# Side-chain changes in a nanobody against a viral peptidase M15A domain protein

The target was the Peptidase M15A C-terminal domain-containing protein from Prokaryotic dsDNA virus sp.

Target sequence: MTVQYKHFLLSEFDSPDLPGSGAKYMNRDFLNMLDLAADICKLQFIIVEGYRTKKQNYRLSGASNNSHLVGRAVVLECKNANKRYKMIAALLESGFTRIGIGRDQKTIYCDNDNLKPDMIWLY

Starting nanobody, numbered sequentially along the chain: QVQLVESGGGLVQPGGSLRLSCAASRSIDYLHAVGWYRQAPGKERESVASHPPFEPLNYADSVKGRFTISRDNAKNTVYLQMNSLKPEDTAVYYCTTVRLKSTDQSWGQGTQVTVSS

Modelled complex:
């Protein structure tokens, strides 16, 4: 374990079909931004999904260009409106410009994929 | 492992409609990718409609505007509404699901749809 983060274990980002893939493939700048966001809002982030292999992406019918494939995206658990506000504010403050909000009100998505436009959307 | 059971198939005339249902044995939530595939005799299985987590619905070009995938997570059921059916829609239709943190993709046994005059 050559890199440590204050709020995460790298294995929390593993693709389910490839143990160790979080440590190998998650983008360092992304992880630093996420770690800062967790520190700003003082909340424990529960990682629902991090890195995704092409094989797993196919199983999920995911887009061929989604940011999980390059280790620049995460889905976080978020089941409370007050917590959602704090998490989104912290994500924005730490530099994220791409945030998705789950319509089921149970998750938040963010990525730092520089090839994609800034946006906040519902999914 | 989630068990999936399709129903709603049958024989229908061109231009008709069918609604397929896929009952799941366990909870389906928005973290599940859900989809409908079909396989006609002598052809490869192909995706018809799918809803990946956190992404827009996908439809095969051949069914856009005619088919609608939906789901009722409270009832653990996935649907495929098929309108304006054509003979080329004749196939066995399969539903499938997989959850984000799992590689365990489940498939139903299939339901036959036959479109014939």
């Amino acid at each position: 374990m050559t890199v440590q983060y204050k709020h995460f274990l790298l294995s929390e980002f593993d693709s389910p079909d490839l143990p160790g893939s979080g440590a190998k493939y998650m983008n360092r700048d992304f992880l630093n931004m996420l770690d800062l966001a967790a520190d700003i809002c003082k909340l424990q982030f529960i990682i629902v999904e991090g890195y995704r292999t092409k094989k797993q992406n196919y199983r999920l019918s995911g887009a061929s260009n989604n940011s999980h494939l390059v280790g620049r995206a995460v889905v976080l658990e978020c089941k409370n409106a007050n917590k959602r506000y704090k998490m989104i504010a912290a994500l924005l403050e730490s530099g994220f410009t791409r945030i998705g909000i789950g319509r089921d009100q149970k998750t938040i998505y963010c990525d730092n994929d520089n090839l994609k436009p800034d946006m906040i959307w519902l999914y | 492992q989630v068990q999936l059971v399709e129903s709603g198939g049958g024989l229908v005339q061109p231009g008709g409609s069918l609604r397929l249902s896929c009952a799941a044995s366990r909870s389906i939530d928005y973290l599940h990718a859900v989809g409908w595939y079909r396989q006609a005799p002598g052809k490869e299985r192909e995706s018809v409609a799918s809803h990946p987590p956190f992404e827009p619905l996908n439809y095969a070009d051949s069914v856009k505007g005619r088919f609608t995938i939906s789901r009722d997570n409270a009832k653990n059921t996935v649907y495929l509404q098929m309108n304006s059916l054509k003979p080329e829609d004749t196939a066995v239709y399969y539903c499938t699901t997989v959850r984000l943190k799992s590689t365990d993709q489940s498939w139903g046994q299939g339901t036959q749809v036959t479109v014939s005059s």

All structures, and the effect of every change, were inferred by computation and not measured.

## Mutant 1: p.Pro52Leu and p.Thr103Ser

Upon p.Pro52Leu and p.Thr103Ser, the complex was predicted to form far less readily than with the starting design, which remained the running best. Binder Pro52 (CDR2) had rested against target Ser61 and Gly62, and binder Thr103 (CDR3) against target Pro16, Asp17 and Arg59. The mutant could not be placed reliably, and the pairing concealed each change's share of the loss.

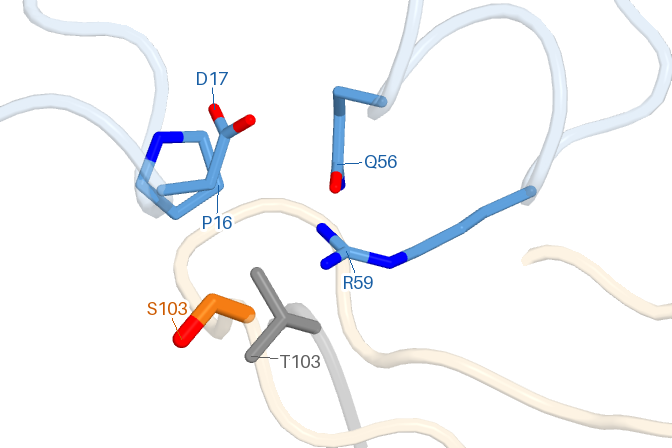
The p.Thr103Ser change near target Pro16, Asp17 and Arg59, with the old side chain gray, the new one orange and target residues blue. Here and below, any dashes link polar atoms that lie close in one sampled model; some don't hold up in repeat predictions, and the text doesn't count them.

## Mutant 2: p.Leu57Pro and p.Val98Leu

Predicted engagement of the target by the p.Leu57Pro and p.Val98Leu mutant persisted about unchanged, and neither change was kept. Binder position 57 (CDR2) made no lasting contact with either side chain. In CDR3, Leu98 met target Arg59 and Leu60 just as valine had, suggesting that the extra carbon found nothing new to cover.

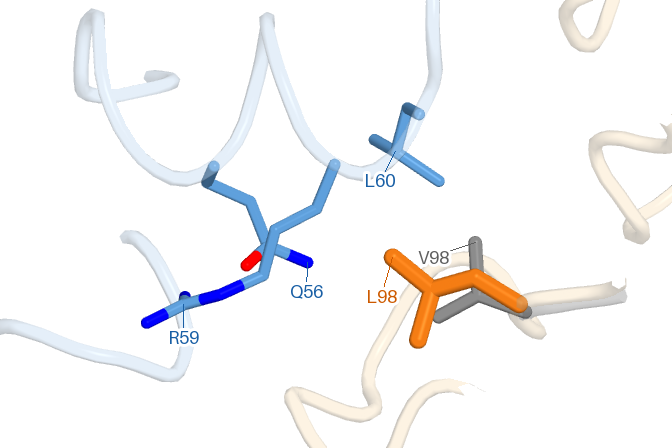
The p.Val98Leu change beside target Gln56, Arg59 and Leu60.

## Mutant 3: p.Lys101Gly

For the p.Lys101Gly mutant, the computed strength of binding stayed about level, so the running best stood. Binder Lys101 (CDR3) had leaned on target Val48, whereas glycine only grazed target Pro16 and Gln56. The long side chain apparently contributed little overall in this design.

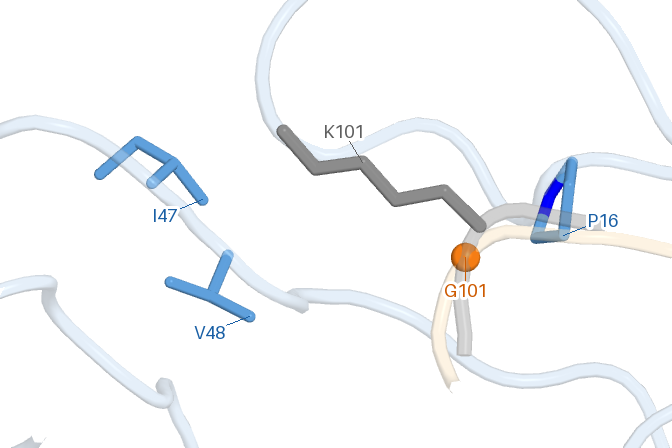
The p.Lys101Gly change with target Pro16, Ile47 and Val48.

## Mutant 4: p.Ala33Ser

When p.Ala33Ser was applied, contact with the target was expected to remain much the same, and the change was not kept. Binder Ser33 (CDR1) preserved alanine's packing against target Leu60 and added a hydrogen bond to its backbone. That bond may only have repaid the cost of taking a hydroxyl out of water.

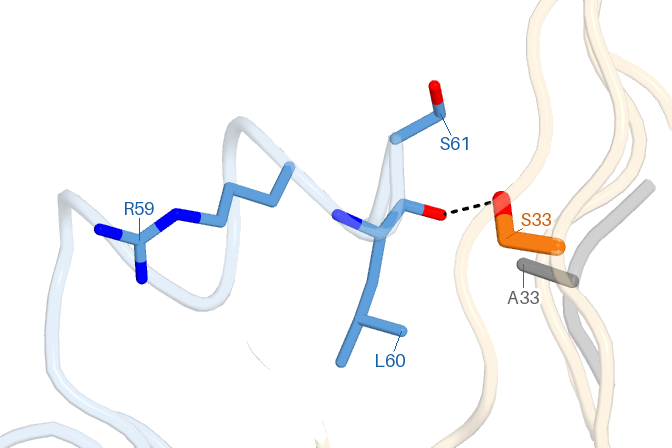
The p.Ala33Ser change beside target Arg59, Leu60 and Ser61.

## Mutant 5: p.Phe54Pro

Upon p.Phe54Pro, the modelled complex formed about as readily, leaving the running best in place. Proline retained the CDR2 phenylalanine's contacts with target Val75 and Tyr123, reached target Tyr109 and made a backbone hydrogen bond to target Trp121. Binder Tyr37 and the backbone of binder Pro53 gained hydrogen bonds to target Ser61 and Arg52, respectively, but Pro53 left target Leu60. An aromatic ring at 54 thus seemed dispensable.

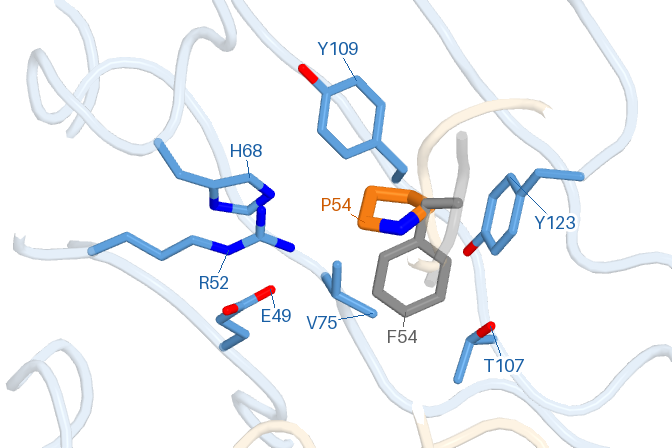
The p.Phe54Pro change among target Val75, Tyr109 and Tyr123.

## Mutant 6: p.Pro52Leu

Predicted engagement by the p.Pro52Leu mutant waned, and the change was dropped. Leucine gave up proline's seat on target Ser61 and Gly62 and merely brushed target Arg52. Although binder Tyr37 gained a hydrogen bond to target Ser61, binder Pro53 lost target Leu60 and binder Glu55 lost target Gly62. Proline's compact, rigid ring probably held its CDR2 neighbours in position.

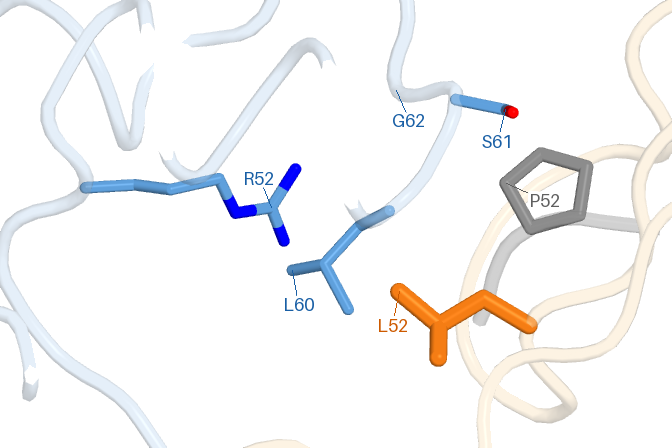
The p.Pro52Leu change near target Arg52, Leu60, Ser61 and Gly62.

## Mutant 7: p.Tyr30Phe and p.Ser102Val

For the p.Tyr30Phe and p.Ser102Val mutant, predicted binding strength shrank sharply, and both changes were discarded. Binder Tyr30 (CDR1) had lain against target Asp104, while the backbone of binder Ser102 (CDR3) had hydrogen-bonded to target Gln56. Each change removed a hydroxyl, but no dependable arrangement emerged, and neither could be blamed individually.

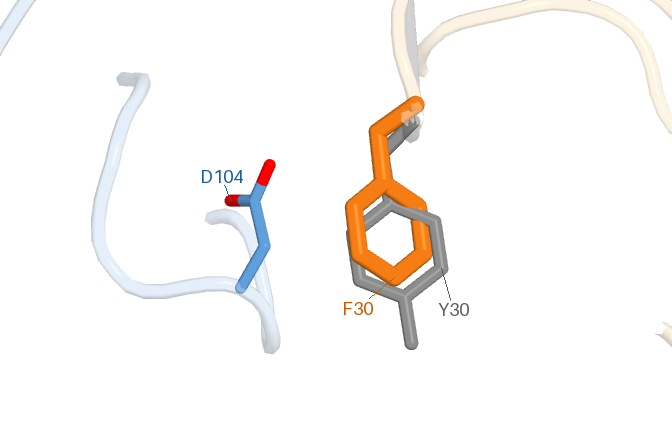
The p.Tyr30Phe change beside target Asp104.

## Mutant 8: p.Glu55Phe

When p.Glu55Phe was applied, contact with the target was expected to weaken greatly, so glutamate stayed. Binder Glu55 (CDR2) had formed a salt bridge with target Arg52, touched target Gly62 and hydrogen-bonded to the backbone of target Ala63. Phenylalanine exchanged all this for packing against target Tyr109, while binder Phe54 gained a backbone hydrogen bond to target Trp121. An uncharged ring apparently could not replace the carboxylate in this polar site.

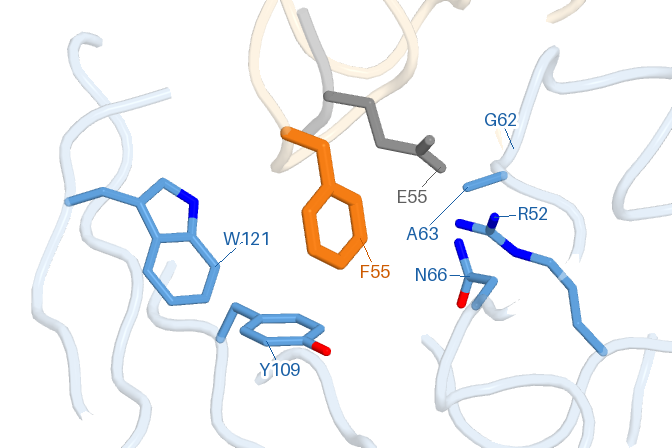
The p.Glu55Phe change with target Arg52, Gly62, Ala63 and Tyr109.

## Mutant 9: p.Ala33Gly and p.Ser50Ala

Upon p.Ala33Gly and p.Ser50Ala, the complex was predicted to form much less readily, and the pair was set aside. Binder Ala33 had touched target Leu60, and binder Ser50 (CDR2) had skimmed target Ser61. The mutant's placement was uncertain. Losing the methyl against Leu60 or the serine hydroxyl could each have mattered.

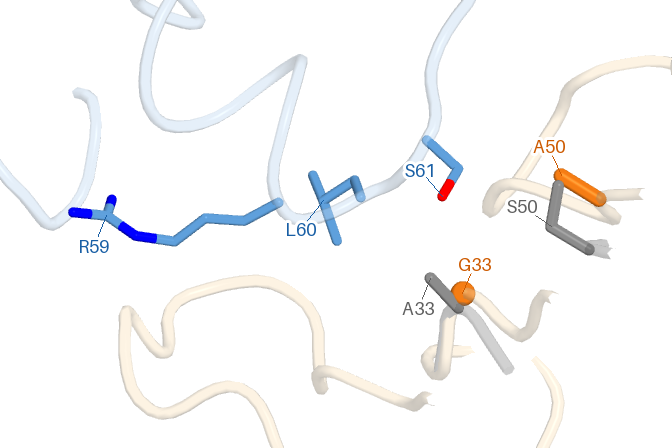
The p.Ala33Gly and p.Ser50Ala changes near target Arg59, Leu60 and Ser61.

## Mutant 10: p.Tyr30Ile

Computed engagement by the p.Tyr30Ile mutant declined, and tyrosine was retained. Binder Ile30 still met target Asp104 and also reached target Tyr123, so the contacts alone did not explain the decline. Tyrosine's polar-tipped ring may suit an acidic neighbour better than a purely aliphatic group does.

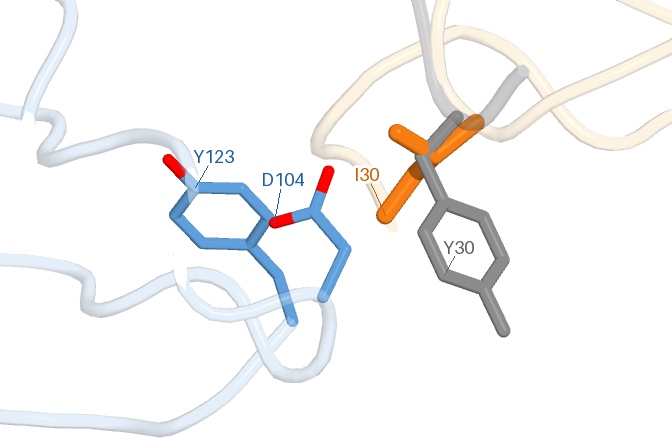
The p.Tyr30Ile change with target Asp104 and Tyr123.

## Mutant 11: p.Thr103Gln

For the p.Thr103Gln mutant, modelled binding strength fell steeply, and the running best was unchanged. Binder Thr103 had nestled against target Pro16, Asp17 and Arg59, but with glutamine no trustworthy complex was obtained. This spot may require threonine's short, branched shape.

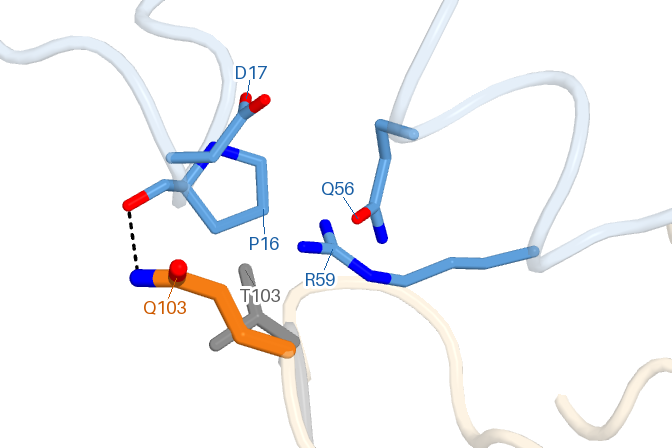
The p.Thr103Gln change among target Pro16, Asp17, Gln56 and Arg59.

## Mutant 12: p.Ser102Gly

When p.Ser102Gly was applied, contact with the target was expected to weaken markedly, and the change was rejected. The binder's backbone hydrogen bond to target Gln56 survived, leaving the loss unexplained by contacts. Glycine allows many more backbone conformations and may have loosened CDR3.

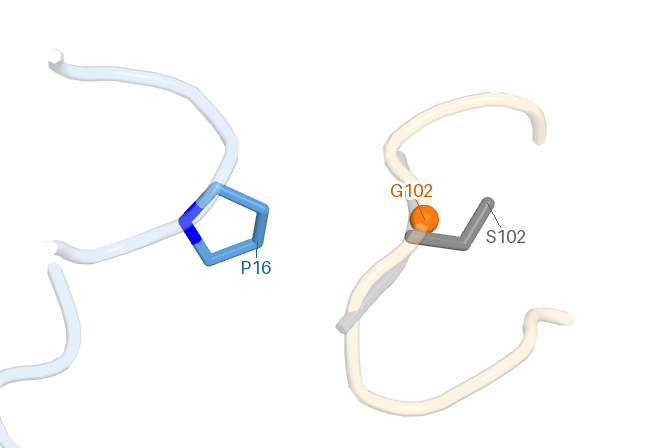
The p.Ser102Gly change near target Pro16.

## Mutant 13: p.Pro52Asp

Upon p.Pro52Asp, the computed complex formed far less readily, so proline stayed. The binder's fit against target Ser61 and Gly62 gave way to an unresolved arrangement. Like leucine, aspartate lacks proline's backbone constraint, and it may also have placed a charge where close packing was needed.

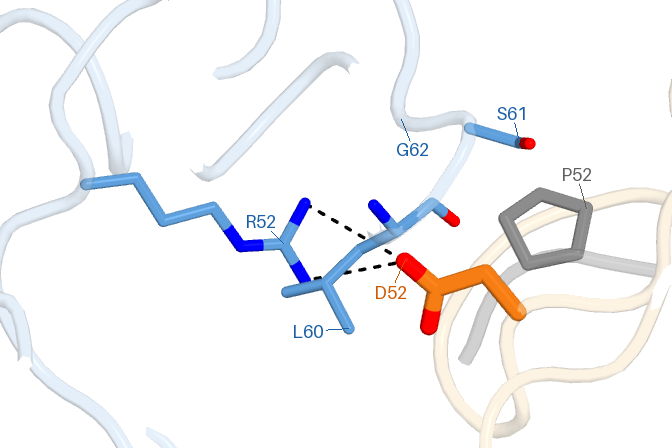
The p.Pro52Asp change near target Arg52, Ser61 and Gly62.

## Mutant 14: p.Thr103Glu

Predicted engagement by the p.Thr103Glu mutant waned drastically, and the starting design remained the running best. No reliable geometry replaced threonine's contacts with target Pro16, Asp17 and Arg59. Glutamate might have been repelled by Asp17, but neutral glutamine had also fared badly, making shape the likelier shared cause.

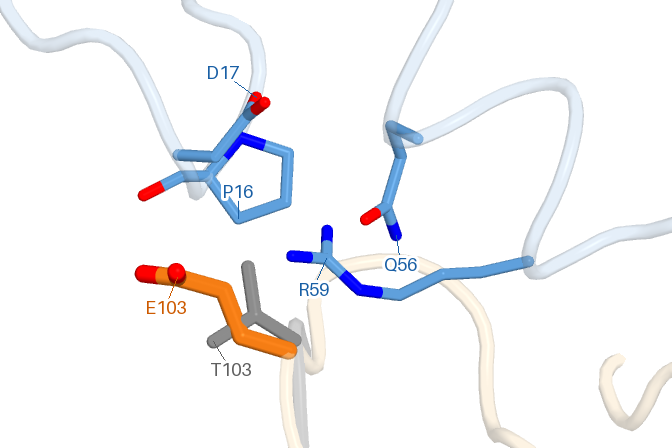
The p.Thr103Glu change among target Pro16, Asp17 and Arg59.

## Mutant 15: p.Phe54Val and p.Leu100Val

For the p.Phe54Val and p.Leu100Val mutant, predicted binding strength grew, and it became the running best. Binder Val54 kept target Tyr123 and traded target Val75 for Tyr109. Binder Val100 (CDR3) kept target Glu49 and Leu60, lost target Val48 and gained a backbone hydrogen bond to target Gln56. Smaller nonpolar side chains may have let the loops settle closer, though neither change was tested alone.

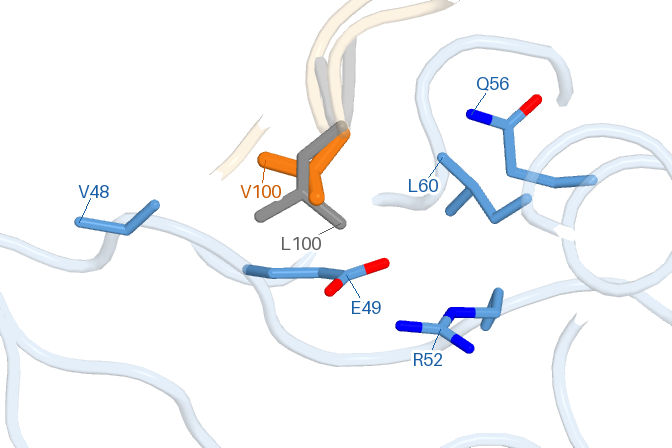
The p.Leu100Val change with target Val48, Glu49, Gln56 and Leu60.

## Mutant 16: p.Ser102Arg

When p.Ser102Arg was applied, contact with the target was expected to strengthen, and arginine joined both valines in the running best. Binder Arg102 made the same backbone hydrogen bond to target Gln56 as serine, so no new contact accounted for the gain. Its effect may have come through loop conformation or longer-range attraction to acidic target residues.

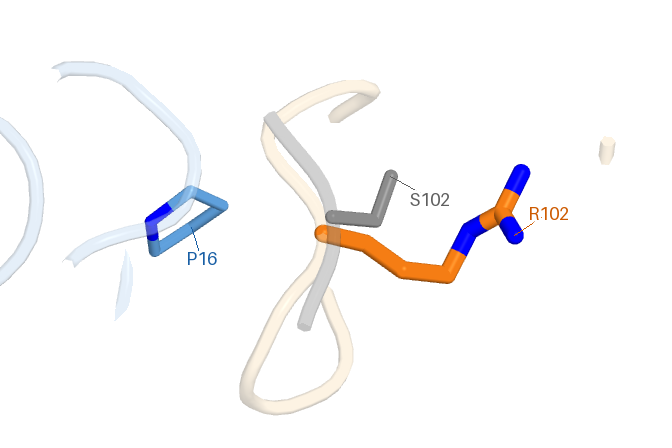
The p.Ser102Arg change near target Pro16.

## Mutant 17: p.Pro52Asp

Upon p.Pro52Asp in this newer background, the complex was predicted to form far less readily, and the change was dropped. Binder Pro52 had been resting on target Ser61, and with aspartate the nanobody again could not be positioned with confidence. The intervening changes had apparently not relieved the need for proline.

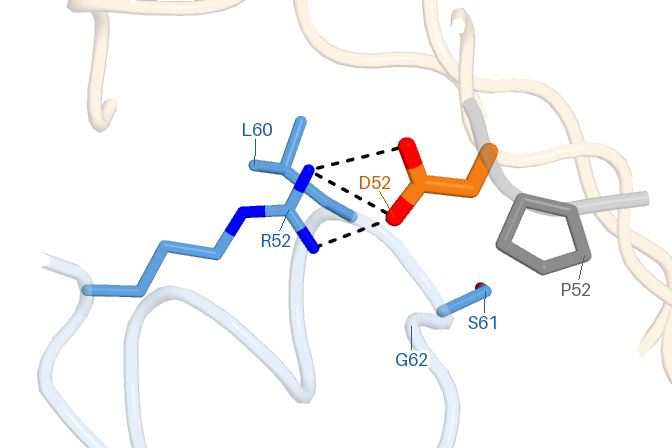
The p.Pro52Asp change with target Leu60, Ser61 and Gly62.

## Mutant 18: p.Lys101Gly

Modelled engagement by the p.Lys101Gly mutant intensified, making it the running best. Binder Lys101 had touched target Val48 and hydrogen-bonded to the backbone of target Asp14, whereas glycine only skimmed target Pro16 and Gln56. Binder Val100, however, now reached Val48, perhaps because the lysine had made room. The same change had been neutral in mutant 3, when leucine at 100 already covered Val48, so its value seemed to depend on its neighbours.

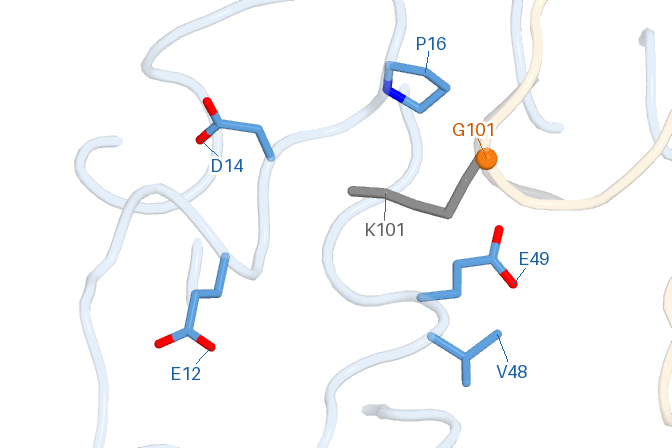
The p.Lys101Gly change with target Asp14, Pro16 and Val48.

## Mutant 19: p.Pro53Leu and p.Arg102Val

For the p.Pro53Leu and p.Arg102Val mutant, computed binding strength shrank severely, and neither change was kept. Binder Leu53 lost proline's contact with target Leu60 and scarcely reached target Tyr123, while binder Val102 preserved the backbone hydrogen bond to target Gln56. Binder Tyr30 gained target Lys106 and Thr107, and binder Thr103 a backbone hydrogen bond to target Arg59, without compensating. Either a disturbed CDR2 or the missing arginine could have been responsible.

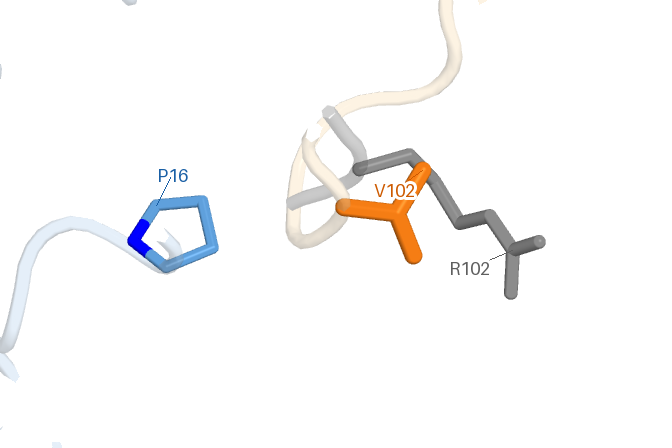
The p.Arg102Val change near target Pro16.

## What the predictions favored

The best design overall was mutant 18, carrying p.Phe54Val, p.Leu100Val, p.Lys101Gly and p.Ser102Arg. Its interface was modelled with confidence, and it was predicted to bind far better than the starting design.

Final sequence: QVQLVESGGGLVQPGGSLRLSCAASRSIDYLHAVGWYRQAPGKERESVASHPPVEPLNYADSVKGRFTISRDNAKNTVYLQMNSLKPEDTAVYYCTTVRVGRTDQSWGQGTQVTVSS

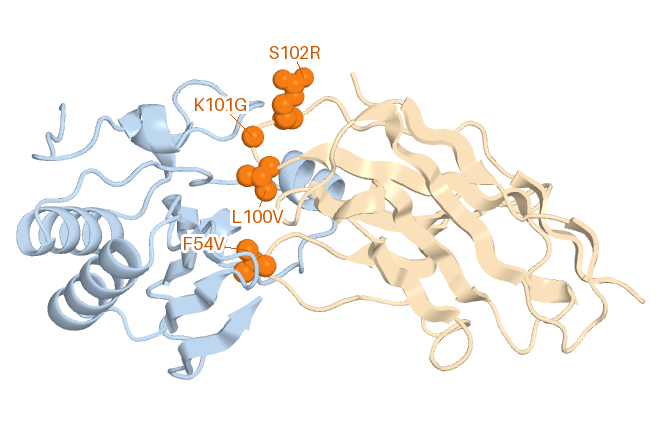
The whole final complex, with the target pale blue, the binder pale orange and side chains that differ from the start as orange spheres.

The predictions favored compact nonpolar side chains around target Leu60, supplied by binder Ala33, Pro53, Val98 and Val100. Serine at 33 and leucine at 98 were tolerated without benefit. In CDR1, they preferred Tyr30 to isoleucine beside target Asp104, while the untested binder Leu31 covered target Val48 and Thr107.

In CDR2, they favored rigid Pro52 against target Ser61 and accepted a small nonpolar residue at 54 against target Tyr109 and Tyr123. The polar anchor was binder Glu55, which finally paired with target Arg52 and hydrogen-bonded to target Asn66 and the Ala63 backbone.

In CDR3, they favored short, branched Thr103 against target Pro16, Asp17 and Arg59, arginine at 102 with its backbone bonded to target Gln56, and glycine at 101 once Val100 and Arg102 were present.

They argued against leucine or aspartate at 52, phenylalanine at 55, glycine at 102, and glutamine or glutamate at 103. Valine at 102, leucine at 53, glycine at 33, alanine at 50, phenylalanine at 30 and serine at 103 appeared only in unfavorable pairs, and so warranted caution without being individually ruled out.